# Mutating a nanobody against a DUF503 protein

The target was a DUF503 domain-containing protein from an Acidobacteriota bacterium, possibly one domain of a longer chain. The site comprised a helix and neighbouring strands.

Target sequence: MRSRVVTFSFRTDVSGERQDQILNEIAGWKQIEGASHLNRDAKLGLLQRLCYAYVSHDADTDDVVRRLNEFPEIETASEPPRRHL

Starting nanobody: QVQLVETGGGLVQAGGSLRLSCVASGGIFSDLRMGWFRQAPGKERDFVAGIDLANGKTYYQDSVKGRFTISRDNAKNTVYLQMNSLKPEDTAVYYCKAFSVGINPRPDFALVWGRGTLVTVSS

A model of the two together, with the target as the first chain:
Amino acid sequence: MRSRVVTFSFRTDVSGERQDQILNEIAGWKQIEGASHLNRDAKLGLLQRLCYAYVSHDADTDDVVRRLNEFPEIETASEPPRRHL
Amino acid sequence: QVQLVETGGGLVQAGGSLRLSCVASGGIFSDLRMGWFRQAPGKERDFVAGIDLANGKTYYQDSVKGRFTISRDNAKNTVYLQMNSLKPEDTAVYYCKAFSVGINPRPDFALVWGRGTLVTVSS
């Protein structure tokens, strides 16, 4: 398992346009392989605000979580509990 | 696997125009977002413009809105960046990147960057 996943959510008052701007910025970080909404077509606002970031296997996921939490637009970012496949 | 090749860079005088192309090969997915980033010497890569391949929605950094236009040609698997009214501060290596997200969480994204194309804008 080479990549790790960090989840995060935007605050409810952040526009979809601003959310996409931040996702596009994050996608350029050297620690990040990709970032996107969990479900772009979700009808529930909470689910529309949930996002993933795929962290490079060589990067420190704690640093990525800290960087994400520095955005005032991000309500929370965390590494999910370990998952069984 | 997806491969990306950027072309179209070069030297141009301020106020001029260039058109960058990013040709994708391998496997193009409808859920890709493709974006242009640029890196000036001594700086980090900055997002410039992006497009969703599924619905054609576009995204622009504020400093390029009105000057740059991103577009796609699905038949050629190509994304273009039309750059007008170029300024010396636009000088950078321009990179294309594809993002892929599954419908559900998946642990195995591939990072896909092109090798970059140099744009130099002289005053």

Residues are numbered sequentially along each chain, without antibody numbering. All structures and binding effects were computed by a model, and none was measured.

Initially, the nanobody's framework residues F37, F47 and W113 lay against the target helix at N24, A27 and G28. Its CDR3 loop reached the strands around target S36, Y52 and Y54. Each candidate was made from the running best and compared with it, and all mutations were in the nanobody.

## F99Y+G102N+I103F

In CDR3, F99 rested on target A27, G102 had no persistent contact, and I103 grazed target L38. Predicted binding improved, and this candidate became the running best.

Y99 added a hydrogen bond to target N24, and N102 bonded to the backbone of target R40. F103 packed against target L38, Y52 and Y54, while its backbone bonded to target S36 and H37. The added hydroxyl and broader nonpolar surface plausibly helped, although their contributions could not be separated.

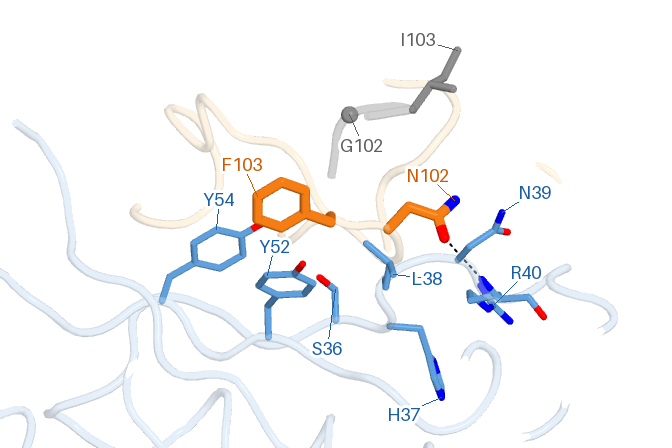
I103F and G102N near target S36, L38, R40, Y52 and Y54, with old side chains gray, new ones orange and target residues blue. The close-ups each come from a single predicted structure, whose polar contacts are dashed; some don't hold up in repeat predictions, and the text doesn't count them.

## K97F+N102T+L111M

In CDR3, K97 bonded to the backbone of target A27 and E33, N102 bonded to that of target R40, and L111 packed on target E33. The candidate scored far below the running best, with no reliable pose. Phenylalanine cannot donate lysine's hydrogen bonds, which was one possible cause.

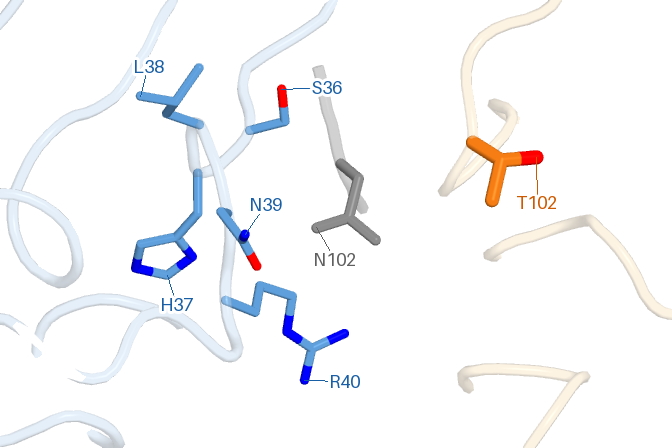
N102T beside target residues S36 to R40.

## D52N+N102Q

D52 in CDR2 formed a salt bridge with target R40, whose backbone bonded to the nanobody's N102. Predicted binding fell sharply, and the model could not place the nanobody confidently. Neutralizing the aspartate and lengthening the amide may have disturbed both links to that arginine.

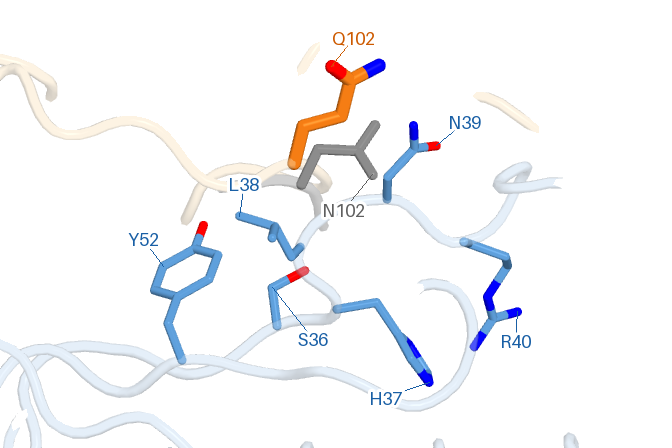
N102Q near target S36 to R40 and Y52.

## N102F+P107W+L111I

Besides N102's bond to target R40, this candidate altered the packing of P107 on target Y54 and of L111 on target E33. It scored far below the running best and had no dependable pose. Two new aromatic groups might have crowded CDR3, but the cause remained unresolved.

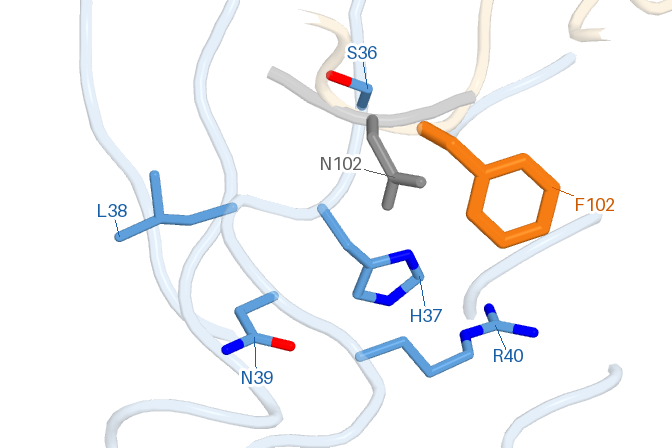
N102F alongside target residues S36 to R40.

## N104P+P107T

Both CDR3 residues met target Y54, N104 through a backbone hydrogen bond and P107 through packing. Predicted binding improved, and both mutations were kept.

Neither new residue touched the target steadily. Instead, the nanobody's P105 packed on target Y54 and its D62 bonded to target Q21, while several contacts elsewhere disappeared. Proline restricts the backbone, so relocating one may have favored a more suitable loop shape.

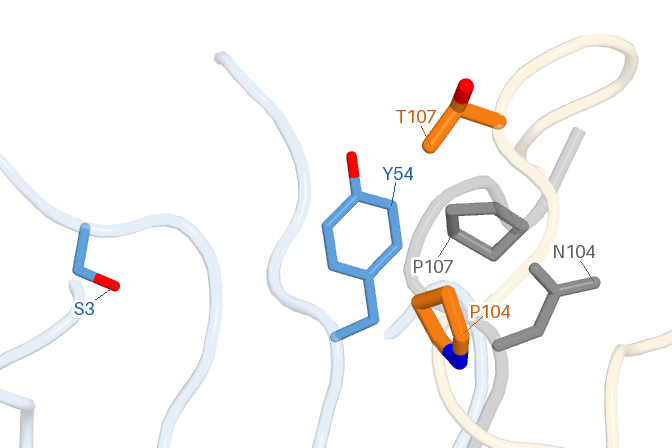
P107T and N104P with target S3 and Y54.

## Y59F+V101T+T107V

Y59 in CDR2 packed on target D20, V101 brushed target S36 and H37, and T107 had no stable contact. Predicted binding was essentially unchanged, so the running best stayed.

F59 preserved the packing, suggesting that the ring sufficed in this pose. T101 packed against and bonded to target R40, while V107 remained unengaged. An extra hydrogen bond need not help, since polar groups give up water to form it.

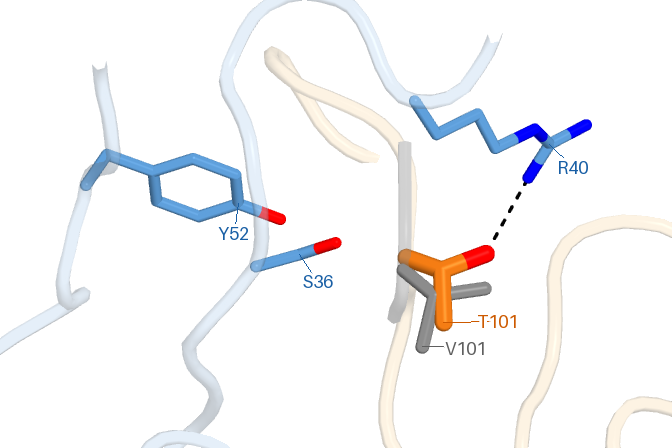
V101T near target S36, R40 and Y52.

## S100D+F103L+T107E

S100 lay at the edge of target A35 and S36, F103 packed on target L38 and Y52, and T107 had no regular partner. Predicted binding was greatly reduced.

L103 only skimmed target L38, and neither acidic residue made a lasting contact. Lost aromatic packing was a likely contributor, perhaps compounded by unpaired negative charges.

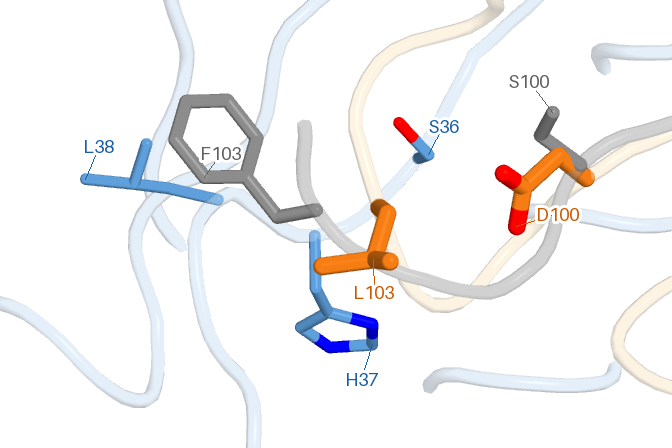
F103L and S100D beside target S36, H37 and L38.

## V101T+P105L

V101 made marginal contact with target S36 and H37, while P105 rested on target Y54. This candidate scored above the running best and replaced it.

L105 spread across target G34, A35, Y52 and Y54 and bonded through its backbone to target Y52. T101 remained peripheral. The nanobody's F103 regained its backbone bond to target H37, while its K97 and D62 lost hydrogen bonds. Leucine offers a longer nonpolar side chain and the backbone NH that proline lacks, making it the likelier contributor.

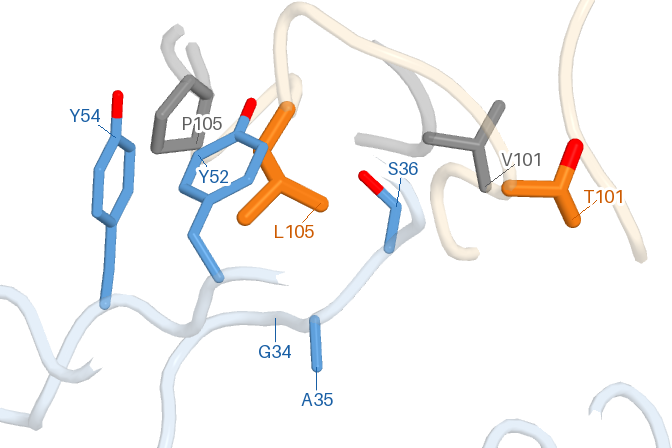
P105L and V101T near target G34, A35, S36, Y52 and Y54.

## R33N+D108R+F109P+L111N

R33 in CDR1 bonded to target N24. In CDR3, D108 and F109 lacked steady contacts, and L111 just reached target S56. Predicted binding improved, and all four mutations were carried forward.

The pose shifted. N33 retained the bond to target N24, P109 packed on target Y54, and N111 bonded to the backbone of target E33, which R108 grazed. On the helix, the nanobody's Y59 gained packing against target Q21 and N24, and its Y60 backbone bonded to target Q21. Although some CDR3 contacts were lost, the smaller residues may have let the nanobody seat better overall.

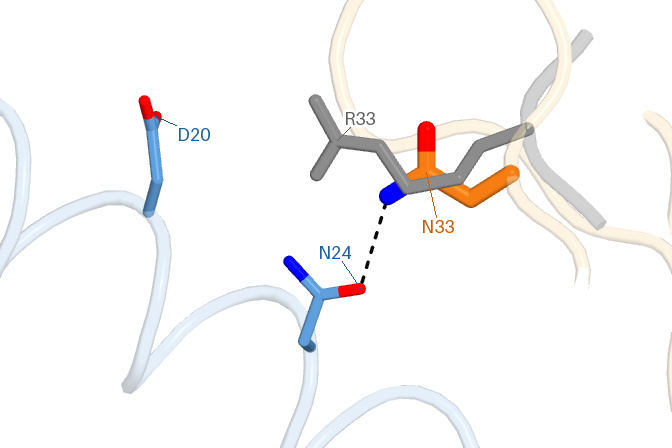
R33N beside target D20 and N24.

## S100A+N102F+F103Q

S100 lightly touched target A35, as N102 did target S36 and H37. F103 now covered target G34, A35, S36, Y52 and Y54. Predicted binding was reduced.

Q103 kept only a backbone bond to target Y52, and A100 stayed marginal. F102 packed on target H37 and R40, so this position could accommodate a ring here. That packing and new backbone bonds elsewhere apparently failed to offset the loss of the ring at 103.

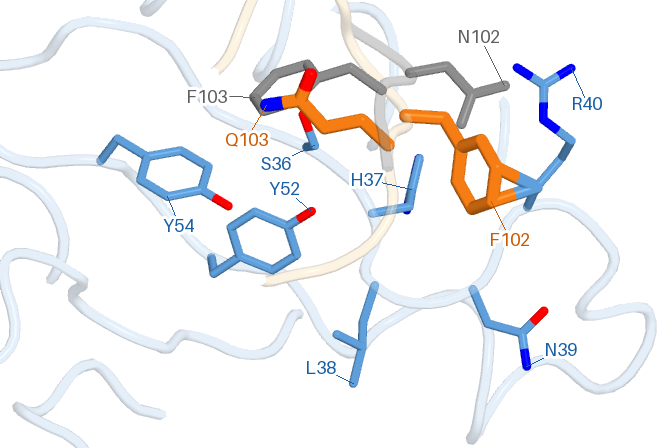
F103Q and N102F near target S36 to R40, Y52 and Y54.

## Y59H+Y99G+F103R

On the target helix, Y59 covered D20, Q21 and N24, while the nanobody's Y99 bonded to target N24 and packed on it and A27. F103 lay across the strands. The candidate scored far below the running best, without a credible pose. Replacing three large aromatic residues probably removed too much packing at once.

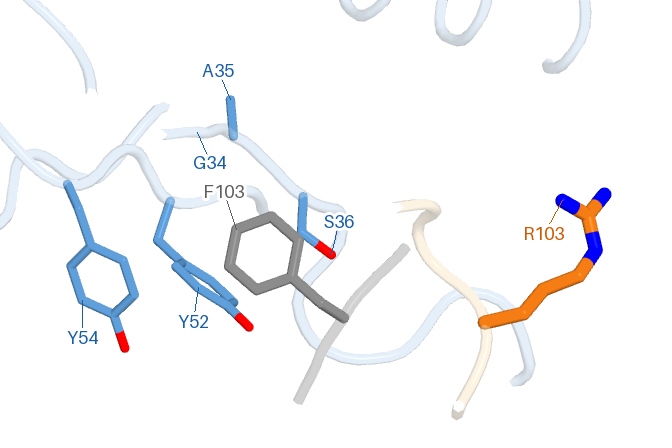
F103R with target G34, A35, S36, Y52 and Y54.

## Y99V+T107I+N111F

Y99 engaged target N24 and A27, T107 brushed target Y54, and N111 bonded to the backbone of target E33. Predicted binding dropped steeply, and no trustworthy pose emerged. Valine lacks tyrosine's reach and hydroxyl, and phenylalanine lacks asparagine's amide, so lost anchoring at either position could have contributed.

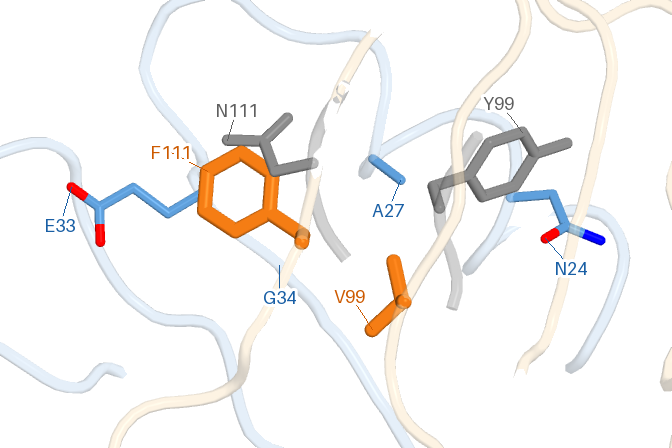
N111F and Y99V near target N24, A27, E33 and G34.

## N33Q+L105V+N111Q

N33 bonded to target N24, L105 packed on target Y52 and Y54, and N111 bonded to the backbone of target E33. These chemically conservative mutations greatly reduced predicted binding.

Both glutamines lost the hydrogen bonds, and V105 kept its contacts with target Y52 but no longer reached Y54. Length seemed to matter, with the amides overshooting and valine falling short.

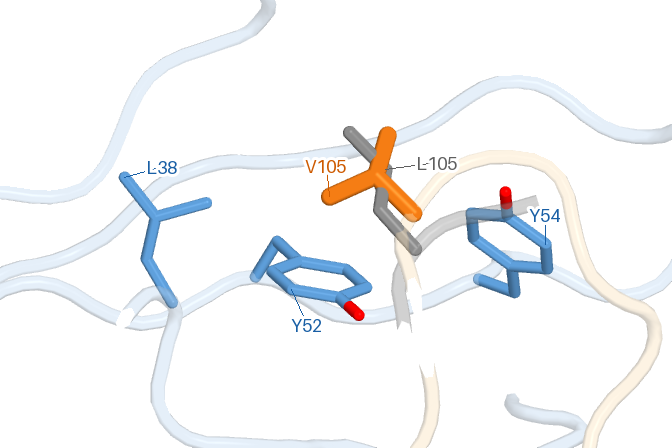
L105V beside target L38, Y52 and Y54.

## K57V+S100Q+R106G

K57 in CDR2 had no persistent contact by this stage, S100 grazed target A35, and R106 bonded to target Y54 through its backbone. The candidate scored above the running best and took its place.

The mutated positions kept the same contacts, but the nanobody gained backbone bonds from T101 to target H37 and from T107 to target Y54. Glycine's flexibility may have helped the loop settle, although the three mutations were not tested separately.

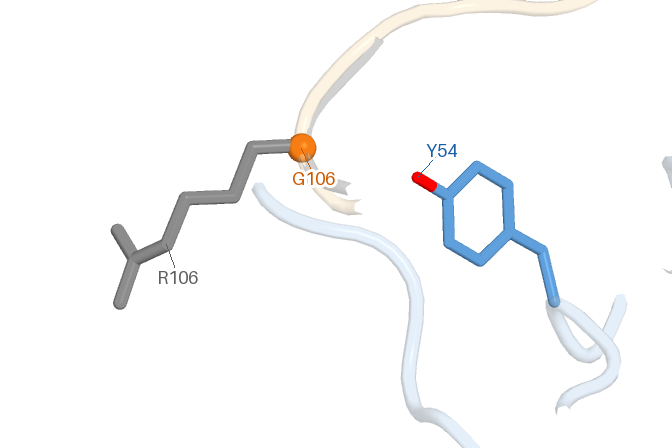
R106G next to target Y54.

## Y99F+F103I

This candidate restored two starting residues, replacing Y99 at target N24 and A27 and F103 on the strands. Predicted binding was much reduced.

F99 still packed on target N24 but lost the hydrogen bond and the contact with A27. I103 kept its backbone bonds but lost its packing. The nanobody's N33 and T101 also disengaged from target N24. The result supported the value of the hydroxyl at 99 and ring at 103 as a pair.

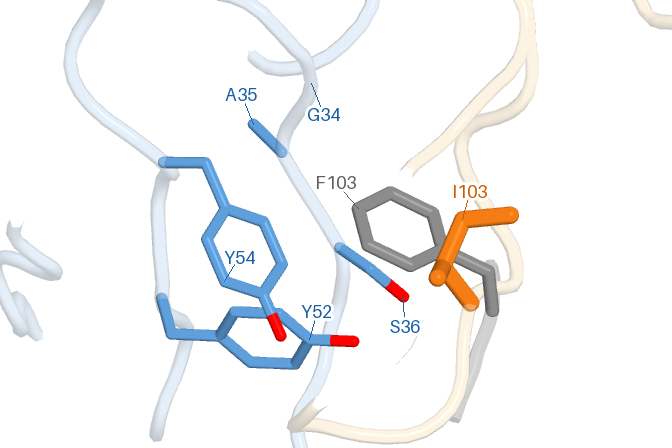
F103I near target G34, A35, S36, Y52 and Y54.

## K97L+F103Y+G106W+T107W

K97 bonded to the backbone of target A27, F103 covered the strands, and the backbones of G106 and T107 bonded to target Y54. The candidate fell far below the running best in predicted binding, and its placement was uncertain. Adjacent tryptophans may have distorted the loop, obscuring any effect of the other mutations.

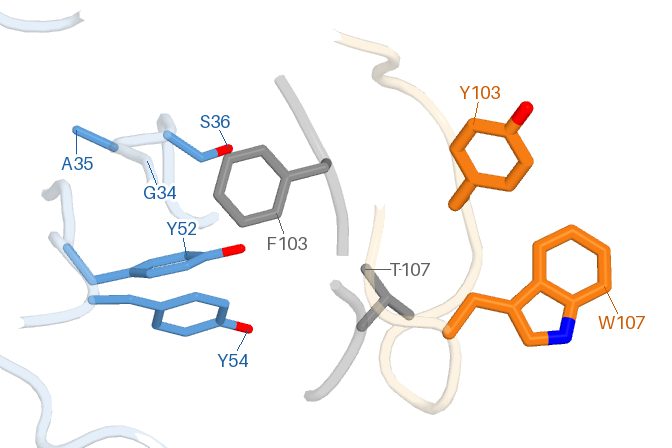
F103Y and T107W with target G34, A35, S36, Y52 and Y54.

## Y59A+P109G

Y59 packed on target D20, Q21 and N24, and P109 on target Y54. A large reduction in predicted binding followed, with no convincing pose. Both mutations removed packing surface, and glycine may also have loosened CDR3.

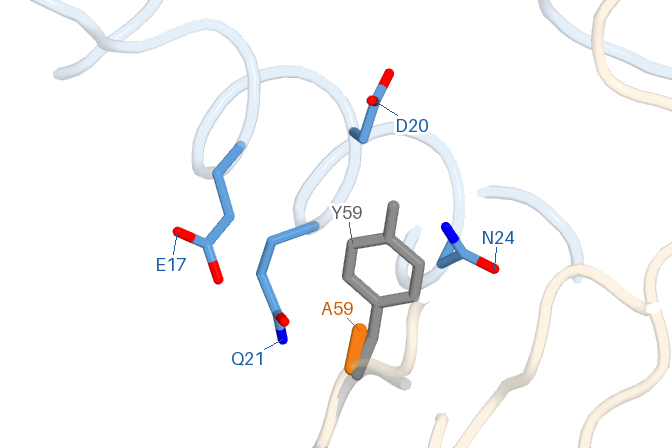
Y59A beside target E17, D20, Q21 and N24.

## What the predictions favor at this site

The best design was the candidate that added K57V+S100Q+R106G. It had a confidently modelled interface and scored far above the starting nanobody.

Final nanobody: QVQLVETGGGLVQAGGSLRLSCVASGGIFSDLNMGWFRQAPGKERDFVAGIDLANGVTYYQDSVKGRFTISRDNAKNTVYLQMNSLKPEDTAVYYCKAYQTNFPLGTRPANVWGRGTLVTVSS

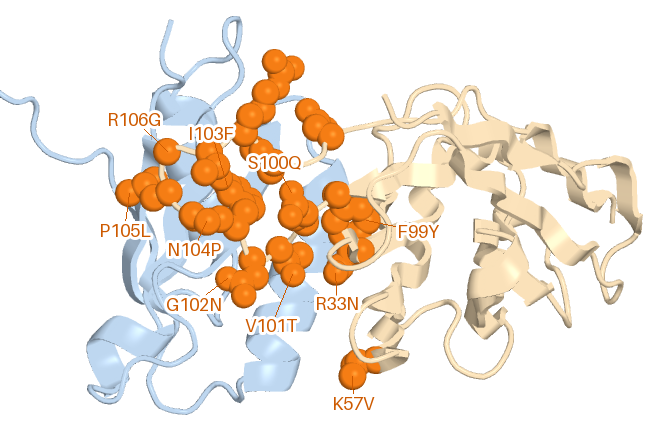
The final complex, with the target pale blue, the nanobody pale orange and side chains that differ from the start as orange spheres.

Because mutations came in groups, these preferences are inferences. At the target helix, the predictions favor aromatic packing with well-placed polar groups: a ring at nanobody position 59, and Y99 and N33 bonding to target N24. The nanobody's F37, F47 and W113 also packed there, and its E44 paired with target R67, but these were never varied. Both candidates that replaced the nanobody's K97 with a nonpolar residue lost a reliable pose.

At the strands, the predictions favor nonpolar cover for target Y52 and Y54, supplied by the nanobody's F103, L105 and P109. They also favor a CDR3 whose backbone can bond to target S36, H37, Y52 and Y54, with small residues at 106 and 107 and a short amide at 111, beside target E33.

The changes to avoid, by these predictions, are replacing F103, stripping the rings at 59 or 99, shortening L105, extending the asparagines at 33 and 111, and placing tryptophan at 106 or 107.